Engineer: The target is a peptidoglycan recognition protein family protein from an unclassified Methylomonas: MADSVKPTLKDGKVLAAQVTDKISTKIEKGNLVNVHAIVVHQTGSKTSASSFSSYENGKNGAHFLIEVDGSIYYTARVNQKCWHVGEIRSRCYQFGNCSTDELKNLKAILFEQKKSYVARVNKLYQHEKAKTYPDRYPTNEDSIGIEIVSGFSADKGYDSVSDKQNASLKWLIGSLEELLGLTANDIYKHSEVGYKQPSEASSAKW

The starting nanobody, numbered sequentially rather than by an antibody scheme, is: QVQLQESGGGLVQPGGSLRLSCAASGTLANLFELGWYRQAPGKERELVASIMRAGAALYAESVEGRFTISRDNVKNTLYLQMNSLKPEDTAMYYCRDIFDSSWGQGTQVTVSS

Backbone model:
């Protein structure tokens, strides 16, 4: 096959032979002005049909979907927000480099014993949102989501990402880095960023 | 899914020490934030200590300086070293991945003369 021209970006769409347009406007949640990061997810279902059905409800969604066979679907424009990240962890706490004042803030939130775990996680998320990237992990407001179709089971977690899917992921991330001015340090697994099952995207490679 | 099993509780005199263990059935290194909770009779569960994968730890005021949380990702075990124990430390102690909503059986710590 003769290679197509390099991927280009027009009107929030990534134009490339390797990407099939399956945009669902219901998951597009307003303008995304500055893209600082990419977050890699796994769907938790063995088929893409579940994802497309879910997108028609107009709630959570992502910008790209990598099919079981490695096909890449473009599911939202990269100039539009999707709800894909959820509540984020404290970055400086994860790396052990918080300032003394920030450690006081985190302790006050995490050890507020009269609040539920869910309420404390939400309060931490609101605290982190007030920071600028990269002092915090990415949010829906500054990131692109890539979903990889894969199953999930309670006793084993997420299925491993296949070689075909990782090859597509590597190509897609490389293309997005070039088109959006991102570096390898701007690419995250969802389980690192948020309060997700630890196996989510753990076997993803790029 | 990683399953966690608490052990190491017991009866101890005030001022004594205990080390609690939390054995994982899977790969502990994949868990970013782990914690120890405790529940005294008639009270809600409270977070006692937390530790991130990289080793940063935070403690409740009531235990700071006396308790040390640590994780050994090779042995797949989380620990809570409890020194200078007081009667108010009496509780059922639980370990968990902060993300996981389920609770194990716990391990009882009783501090009394």
């Amino acid at each position: 096959m003769a290679d197509s021209v390099k991927p280009t970006l027009k009107d929030g769409k990534v134009l490339a032979a390797q990407v099939t347009d399956k945009i669902s406007t219901k998951i597009e949640k307003g303008n995304l002005v500055n893209v600082h990061a990419i977050v890699v997810h796994q769907t938790g279902s063995k088929t893409s049909a579940s994802s497309f059905s879910s997108y028609e409800n107009g709630k959570n969604g992502a910008h790209f979907l990598i099919e079981v066979d490695g096909s890449i679907y473009y599911t939202a424009r990269v100039n539009q927000k999707c709800w894909h990240v959820g509540e984020i962890r404290s970055r400086c706490y994860q790396f052990g480099n918080c300032s003394t004042d920030e450690l006081k803030n985190l302790k006050a939130i995490l050890f507020e014993q009269k609040k539920s775990y869910v309420a404390r996680v939400n309060k931490l998320y609101q605290h982190e949102k007030a920071k600028t990237y990269p002092d915090r992990y990415p949010t829906n407001e500054d990131s692109i989501g890539i979903e990889i179709v894969s199953g999930f089971s309670a006793d084993k977690g997420y299925d491993s990402v296949s070689d075909k899917q990782n090859a597509s992921l590597k190509w897609l991330i490389g293309s997005l880095e070039e088109l959006l001015g991102l570096t390898a340090n701007d690419i995250y697994k969802h389980s690192e960023v948020g309060y997700k099952q630890p196996s989510e995207a753990s076997s993803a490679k790029w | 899914q990683v399953q966690l099993q608490e052990s190491g509780g017991g009866l101890v005199q005030p001022g004594g020490s205990l080390r609690l263990s939390c054995a994982a059935s899977g790969t502990l290194a994949n868990l970013f934030e782990l914690g120890w909770y405790r529940q005294a009779p008639g009270k809600e569960r409270e977070l006692v200590a937390s530790i991130m994968r990289a080793g940063a730890a935070l403690y409740a005021e009531s235990v700071e300086g006396r308790f040390t949380i640590s994780r050994d990702n090779v042995k797949n075990t989380l620990y809570l070293q409890m020194n200078s124990l007081k009667p108010e430390d009496t509780a059922m102690y639980y370990c968990r991945d902060i993300f996981d909503s389920s609770w194990g059986q716990g391990t009882q710590v009783t501090v009394s003369s």

Analyst: All structures and outcomes here are computed predictions, untested by experiment.

Engineer: What does Y to P at binder position 59 do?

Analyst: Y59, in CDR2, hydrogen-bonds through its backbone to target K107. The calculation disfavors the mutation. No reliable pose emerges, but proline may constrain the backbone in a way that spoils that bond.

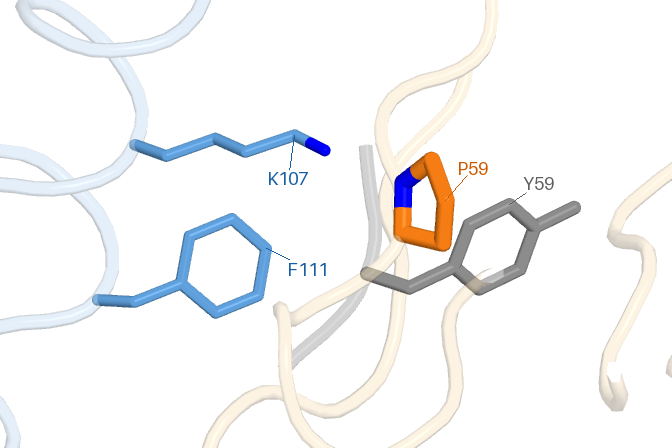
Y to P at position 59 near target K107 and F111, with the old side chain gray, the new orange and target residues blue. Here and below, any dashes link polar atoms that lie close in one sampled model; the text goes by what most predictions agree on, which may be fewer bonds.

Engineer: How about L to D at position 31, F to Y at 32 and Y to R at 59?

Analyst: In CDR1, L31 grazes target P198, and F32 rests against target R89, S191 and E192. Y59 has its bond to K107. This variant is disfavored. Its placement is uncertain, and no single mutation can be blamed.

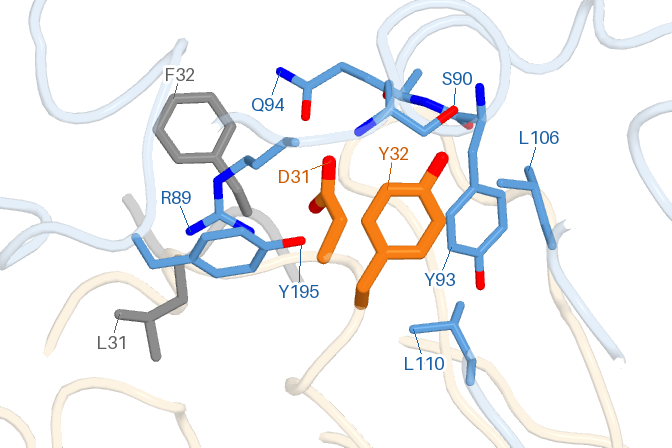
F to Y at position 32 and L to D at 31, overlaid on the earlier pose near target R89, Q94 and Y195.

Engineer: And L to D at position 31 with L to N at 58?

Analyst: L31 lies at the edge of the interface, while L58 in CDR2 sits against target Y93 and F111. The pair is strongly disfavored, with no dependable pose. Polar asparagine probably suits those aromatic rings poorly, though the aspartate may contribute.

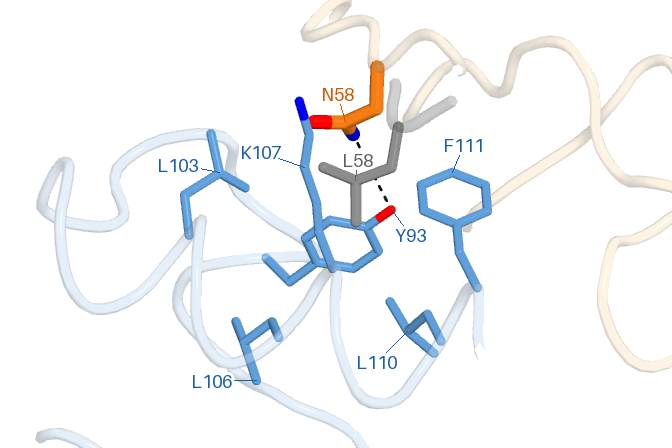
L to N at position 58, near target Y93 and F111.

Engineer: What about L to I at position 58 alone?

Analyst: That replaces the same leucine against Y93 and F111, and the calculation disfavors it. The pose is unresolved. Isoleucine is just as greasy but branches closer to the backbone, so shape seems to matter here.

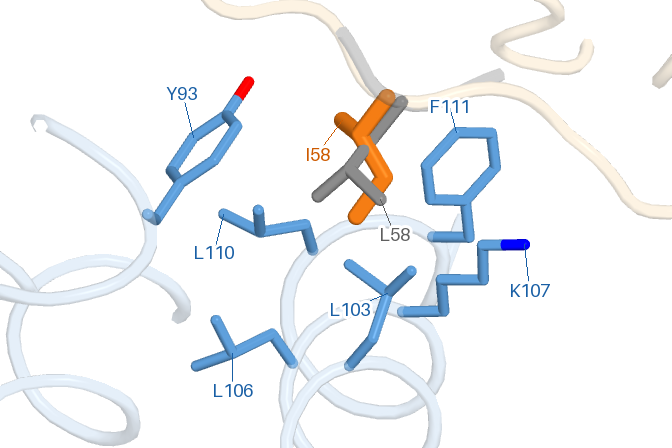
L to I at position 58, near target Y93, L106 and F111.

Engineer: What happens with I to L at position 98?

Analyst: I98, in CDR3, leans on target Y117. The mutation is favored and becomes the baseline. L98 still meets Y117, while binder E61 stops packing against target K107. Leucine may fit the ring more comfortably, but the contacts don't explain the gain.

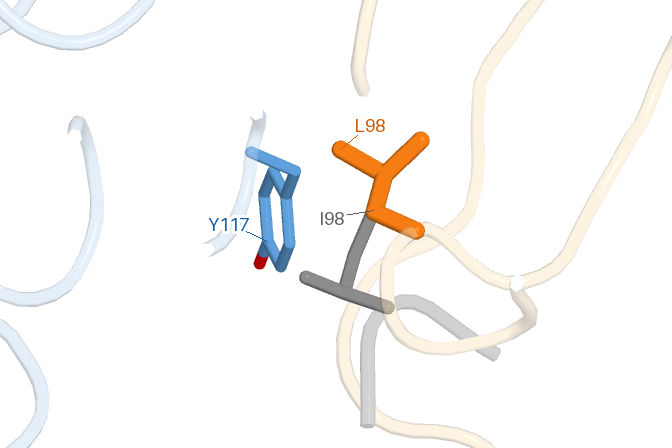
I to L at position 98, beside target Y117.

Engineer: From there, N to L at position 30 and A to L at 57?

Analyst: N30 in CDR1 only brushes target P198, as A57 in CDR2 does target Y93. The calculation is about indifferent, so the baseline stays. The pose shifts: L30 meets target K156 and makes a backbone hydrogen bond to Q197, while the L57 backbone bonds to Y93. Binder R53, L58 and F99 pick up target S191, L110 and V118, respectively. However, binder F32 leaves S191 and E192, and binder S50 loses a bond to Y93. Gains and losses plausibly cancel.

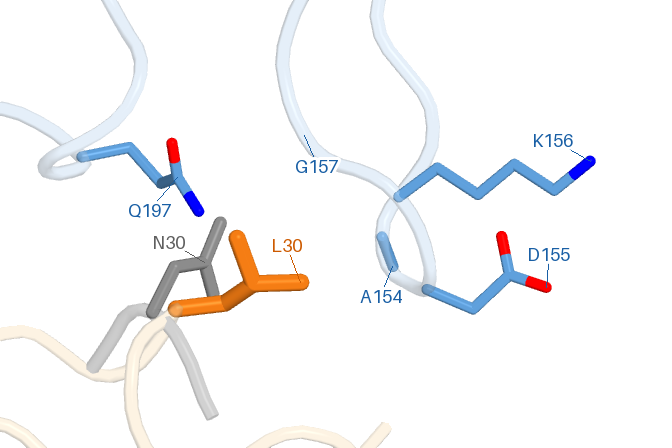
N to L at position 30, with the old binder overlaid on the new pose near target K156 and Q197.

Engineer: Suppose we combine F to M at position 32, L to F at 58 and Y to E at 59?

Analyst: In this baseline, F32 touches target R89, S191, E192 and P198, L58 touches Y93, L106 and F111, and Y59 bonds to K107. The calculation strongly disfavors the combination and gives no trustworthy pose. Phenylalanine might crowd the space at 58, but the effects can't be separated.

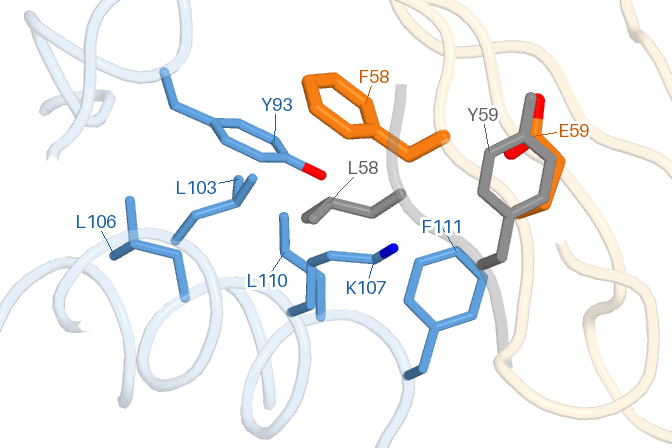
L to F at position 58 and Y to E at 59, near target Y93, K107 and F111.

Engineer: And L to T at position 58?

Analyst: Taking leucine away from Y93, L106 and F111 this way is strongly disfavored. There is no settled pose to inspect, but threonine is shorter and partly polar, so it likely covers that hydrophobic patch poorly.

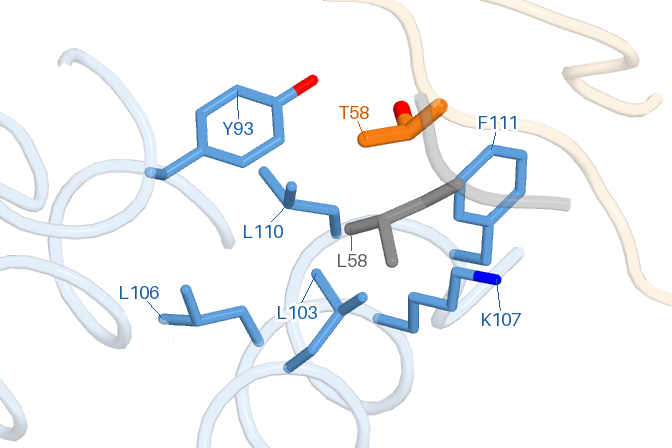
L to T at position 58, near target Y93, L106 and F111.

Engineer: What of A to Y at position 57 with L to I at 58?

Analyst: A57 skims target Y93, next to the patch L58 covers. This variant is heavily disfavored and cannot be placed reliably. Isoleucine was already disfavored alone on the starting design, and the neighboring tyrosine evidently offers no rescue.

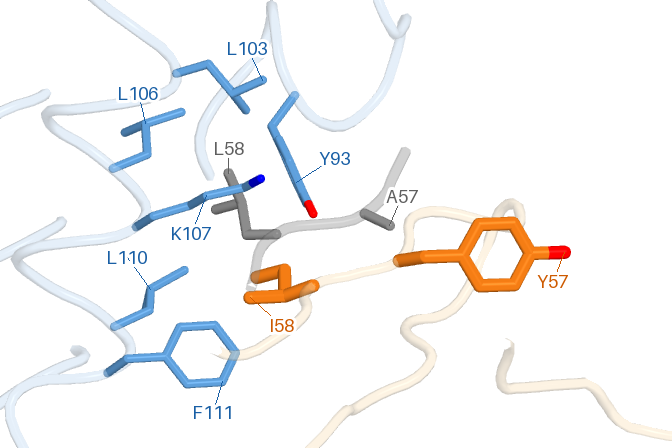
A to Y at position 57 and L to I at 58, near target Y93 and F111.

Engineer: How do M to T at position 52 and S to T at 101 fare?

Analyst: M52 in CDR2 lies against target Y93 and Q94, while S101 in CDR3 has no consistent partner. The calculation strongly favors the pair, and both enter the baseline. T52 keeps that packing and adds a hydrogen bond to the Y93 backbone. T101 just reaches target Y117, to which binder F99 gains a backbone bond. Threonine's ability to both pack and bond at 52 is a plausible reason, although neither mutation is tested alone.

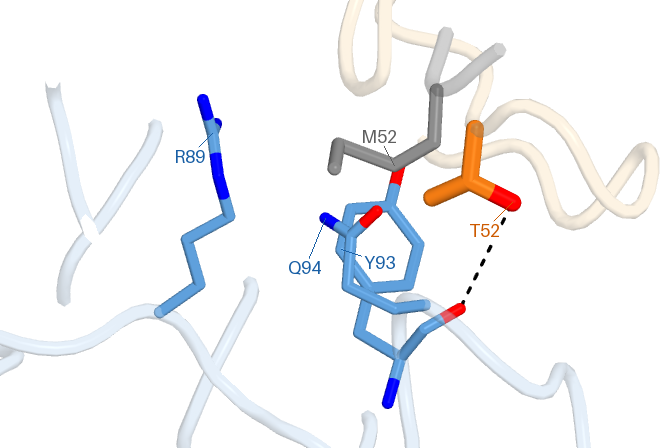
M to T at position 52, near target R89, Y93 and Q94.

Engineer: What does A to S at position 56 do?

Analyst: A56, in CDR2, contacts target Y93. The mutation is neither favored nor disfavored, and the baseline stands. S56 keeps the contact and bonds to the backbones of target Y93 and G96, but binder Y59 and F99 lose their backbone bonds to K107 and Y117. The new bonds may simply offset the lost ones.

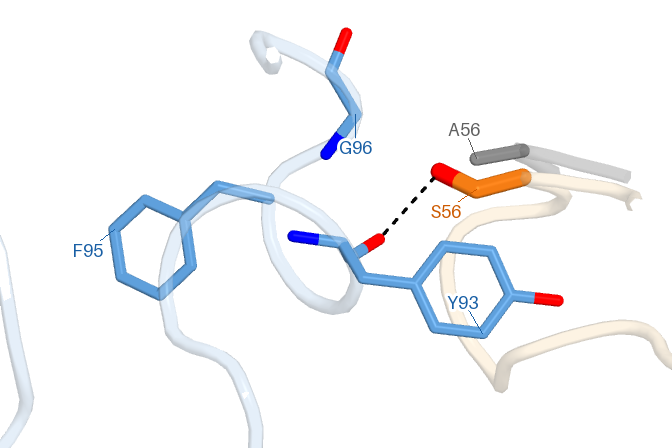
A to S at position 56, near target Y93, F95 and G96.

Engineer: And F to N at position 32?

Analyst: F32 spans target R89, S191 and E192. The calculation disfavors the change. N32 reaches only R89, binder L31 leaves target P198, and binder S50 and F99 lose backbone bonds to Y93 and Y117. Even charged residues offer carbon stems to pack against, and asparagine is probably too small and polar to use them well.

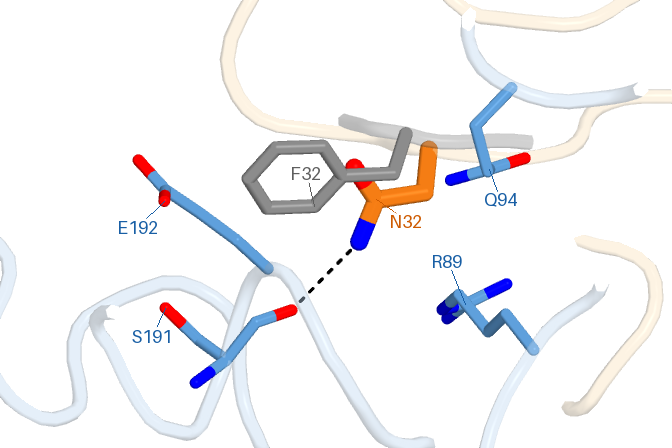
F to N at position 32, near target R89, S191 and E192.

Engineer: What about F to L at position 32, A to S at 56 and F to L at 99?

Analyst: F32 covers that same patch, and A56 touches Y93. F99, in CDR3, lies against target Y117, V121 and Y195, with a backbone bond to Y117. This variant is favored, making it the baseline. L32 retains R89 and E192, S56 packs against Y93 and bonds to its backbone, and L99 retains only Y195. Binder E46 leaves target Q113, and binder S50 loses its backbone bond to Y93. Since serine alone was neutral, the leucines may help, perhaps together with it, but the sparser contacts don't show why.

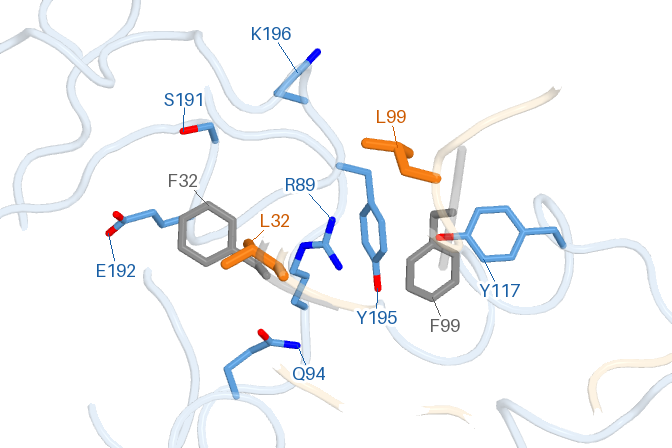
F to L at positions 32 and 99, near target R89, Y117, E192 and Y195.

Engineer: How about E to G at position 33 with L to S at 99?

Analyst: E33, in CDR1, forms a salt bridge with target R89 and a hydrogen bond with Q94, while L99 rests on Y195. The calculation strongly disfavors this pair. G33 has no lasting contact, S99 only grazes R89, and binder S56 loses its bond to Y93. Losing the charge pair, the hydrophobic contact or both could account for it.

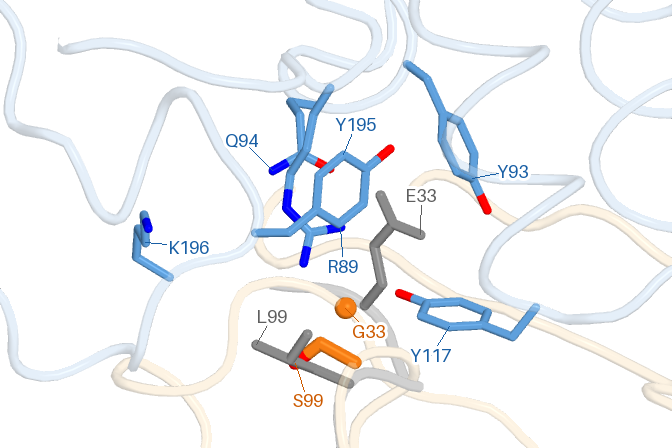
E to G at position 33 and L to S at 99, near target R89, Q94 and Y195.

Engineer: And L to V at position 58?

Analyst: L58 now sits among target Y93, L106, K107 and F111. Valine is strongly disfavored, leaving no credible pose. Like isoleucine and threonine, it branches at the first side-chain carbon, which suggests this site prefers leucine's branch farther out.

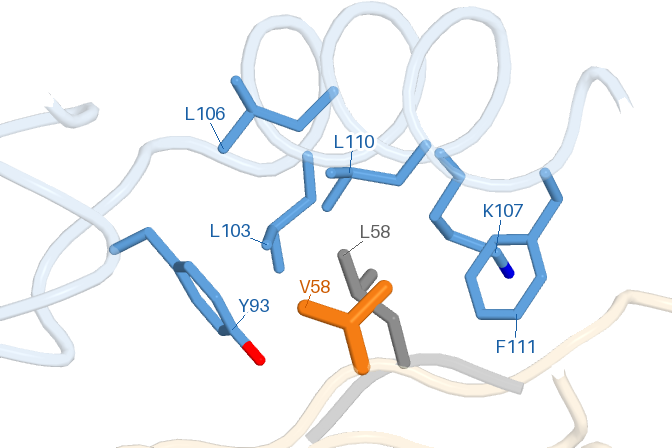
L to V at position 58, near target Y93, L106, K107 and F111.

Engineer: What happens with L to P at position 32?

Analyst: L32 contacts target R89 and E192. The calculation disfavors the mutation. P32 keeps only R89, although binder E33 gains packing on Y93, E46 returns to Q113, and S50 regains its backbone bond to Y93. Proline's short reach or rigid backbone may outweigh those additions.

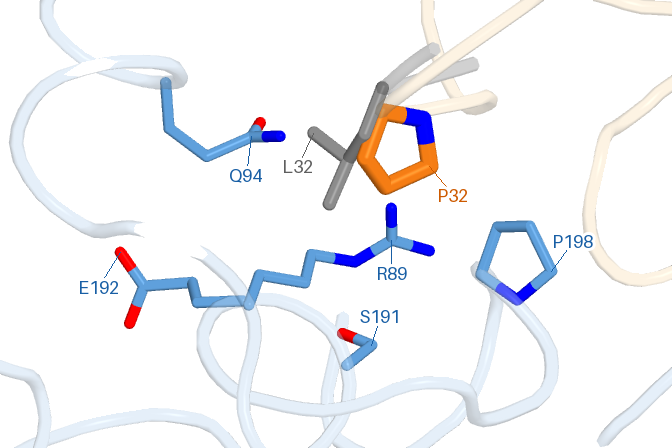
L to P at position 32, near target R89 and E192.

Engineer: Which design comes out best overall?

Analyst: The one carrying L32, T52, S56, L98, L99 and T101. It is strongly favored over the start and has a confidently predicted interface. Its sequence is: QVQLQESGGGLVQPGGSLRLSCAASGTLANLLELGWYRQAPGKERELVASITRAGSALYAESVEGRFTISRDNVKNTLYLQMNSLKPEDTAMYYCRDLLDTSWGQGTQVTVSS

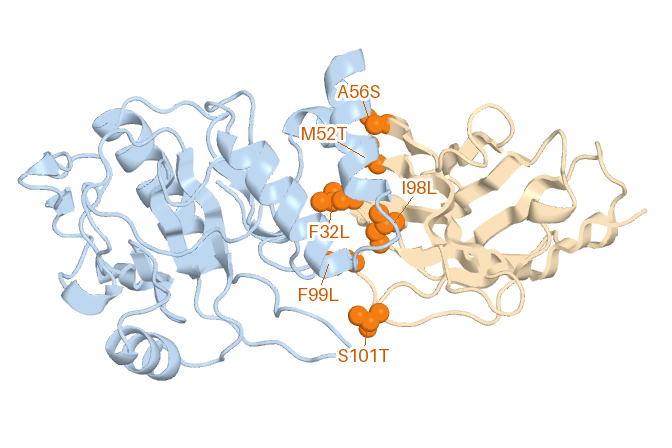
The final complex, with the target pale blue, the binder pale orange and side chains that differ from the start as orange spheres.

Engineer: So what does this target want from a binder?

Analyst: The predictions most clearly favor leucine at binder position 58, against target Y93, L106 and F111. Nearby, the favored design has small hydroxyl side chains at 50, 52 and 56 around Y93, though T52 arrives together with T101, and S56 is neutral alone.

Leucine is favored over isoleucine at 98, against target Y117. The results also point to a sizeable hydrophobic residue at 32, reaching both R89 and E192. An acid at 33 for R89 and a hydrophobic residue at 99 for Y195 look useful, although they are only removed jointly. Binder L47 and A60 cover target F111, and binder E61 and E64 pair with K107, but no variant tests them.

The predictions argue against proline at 32 or 59, asparagine at 32, and stripping down 33 and 99 together. Above all, they disfavor shorter or earlier-branching side chains at 58, even one as similar as isoleucine.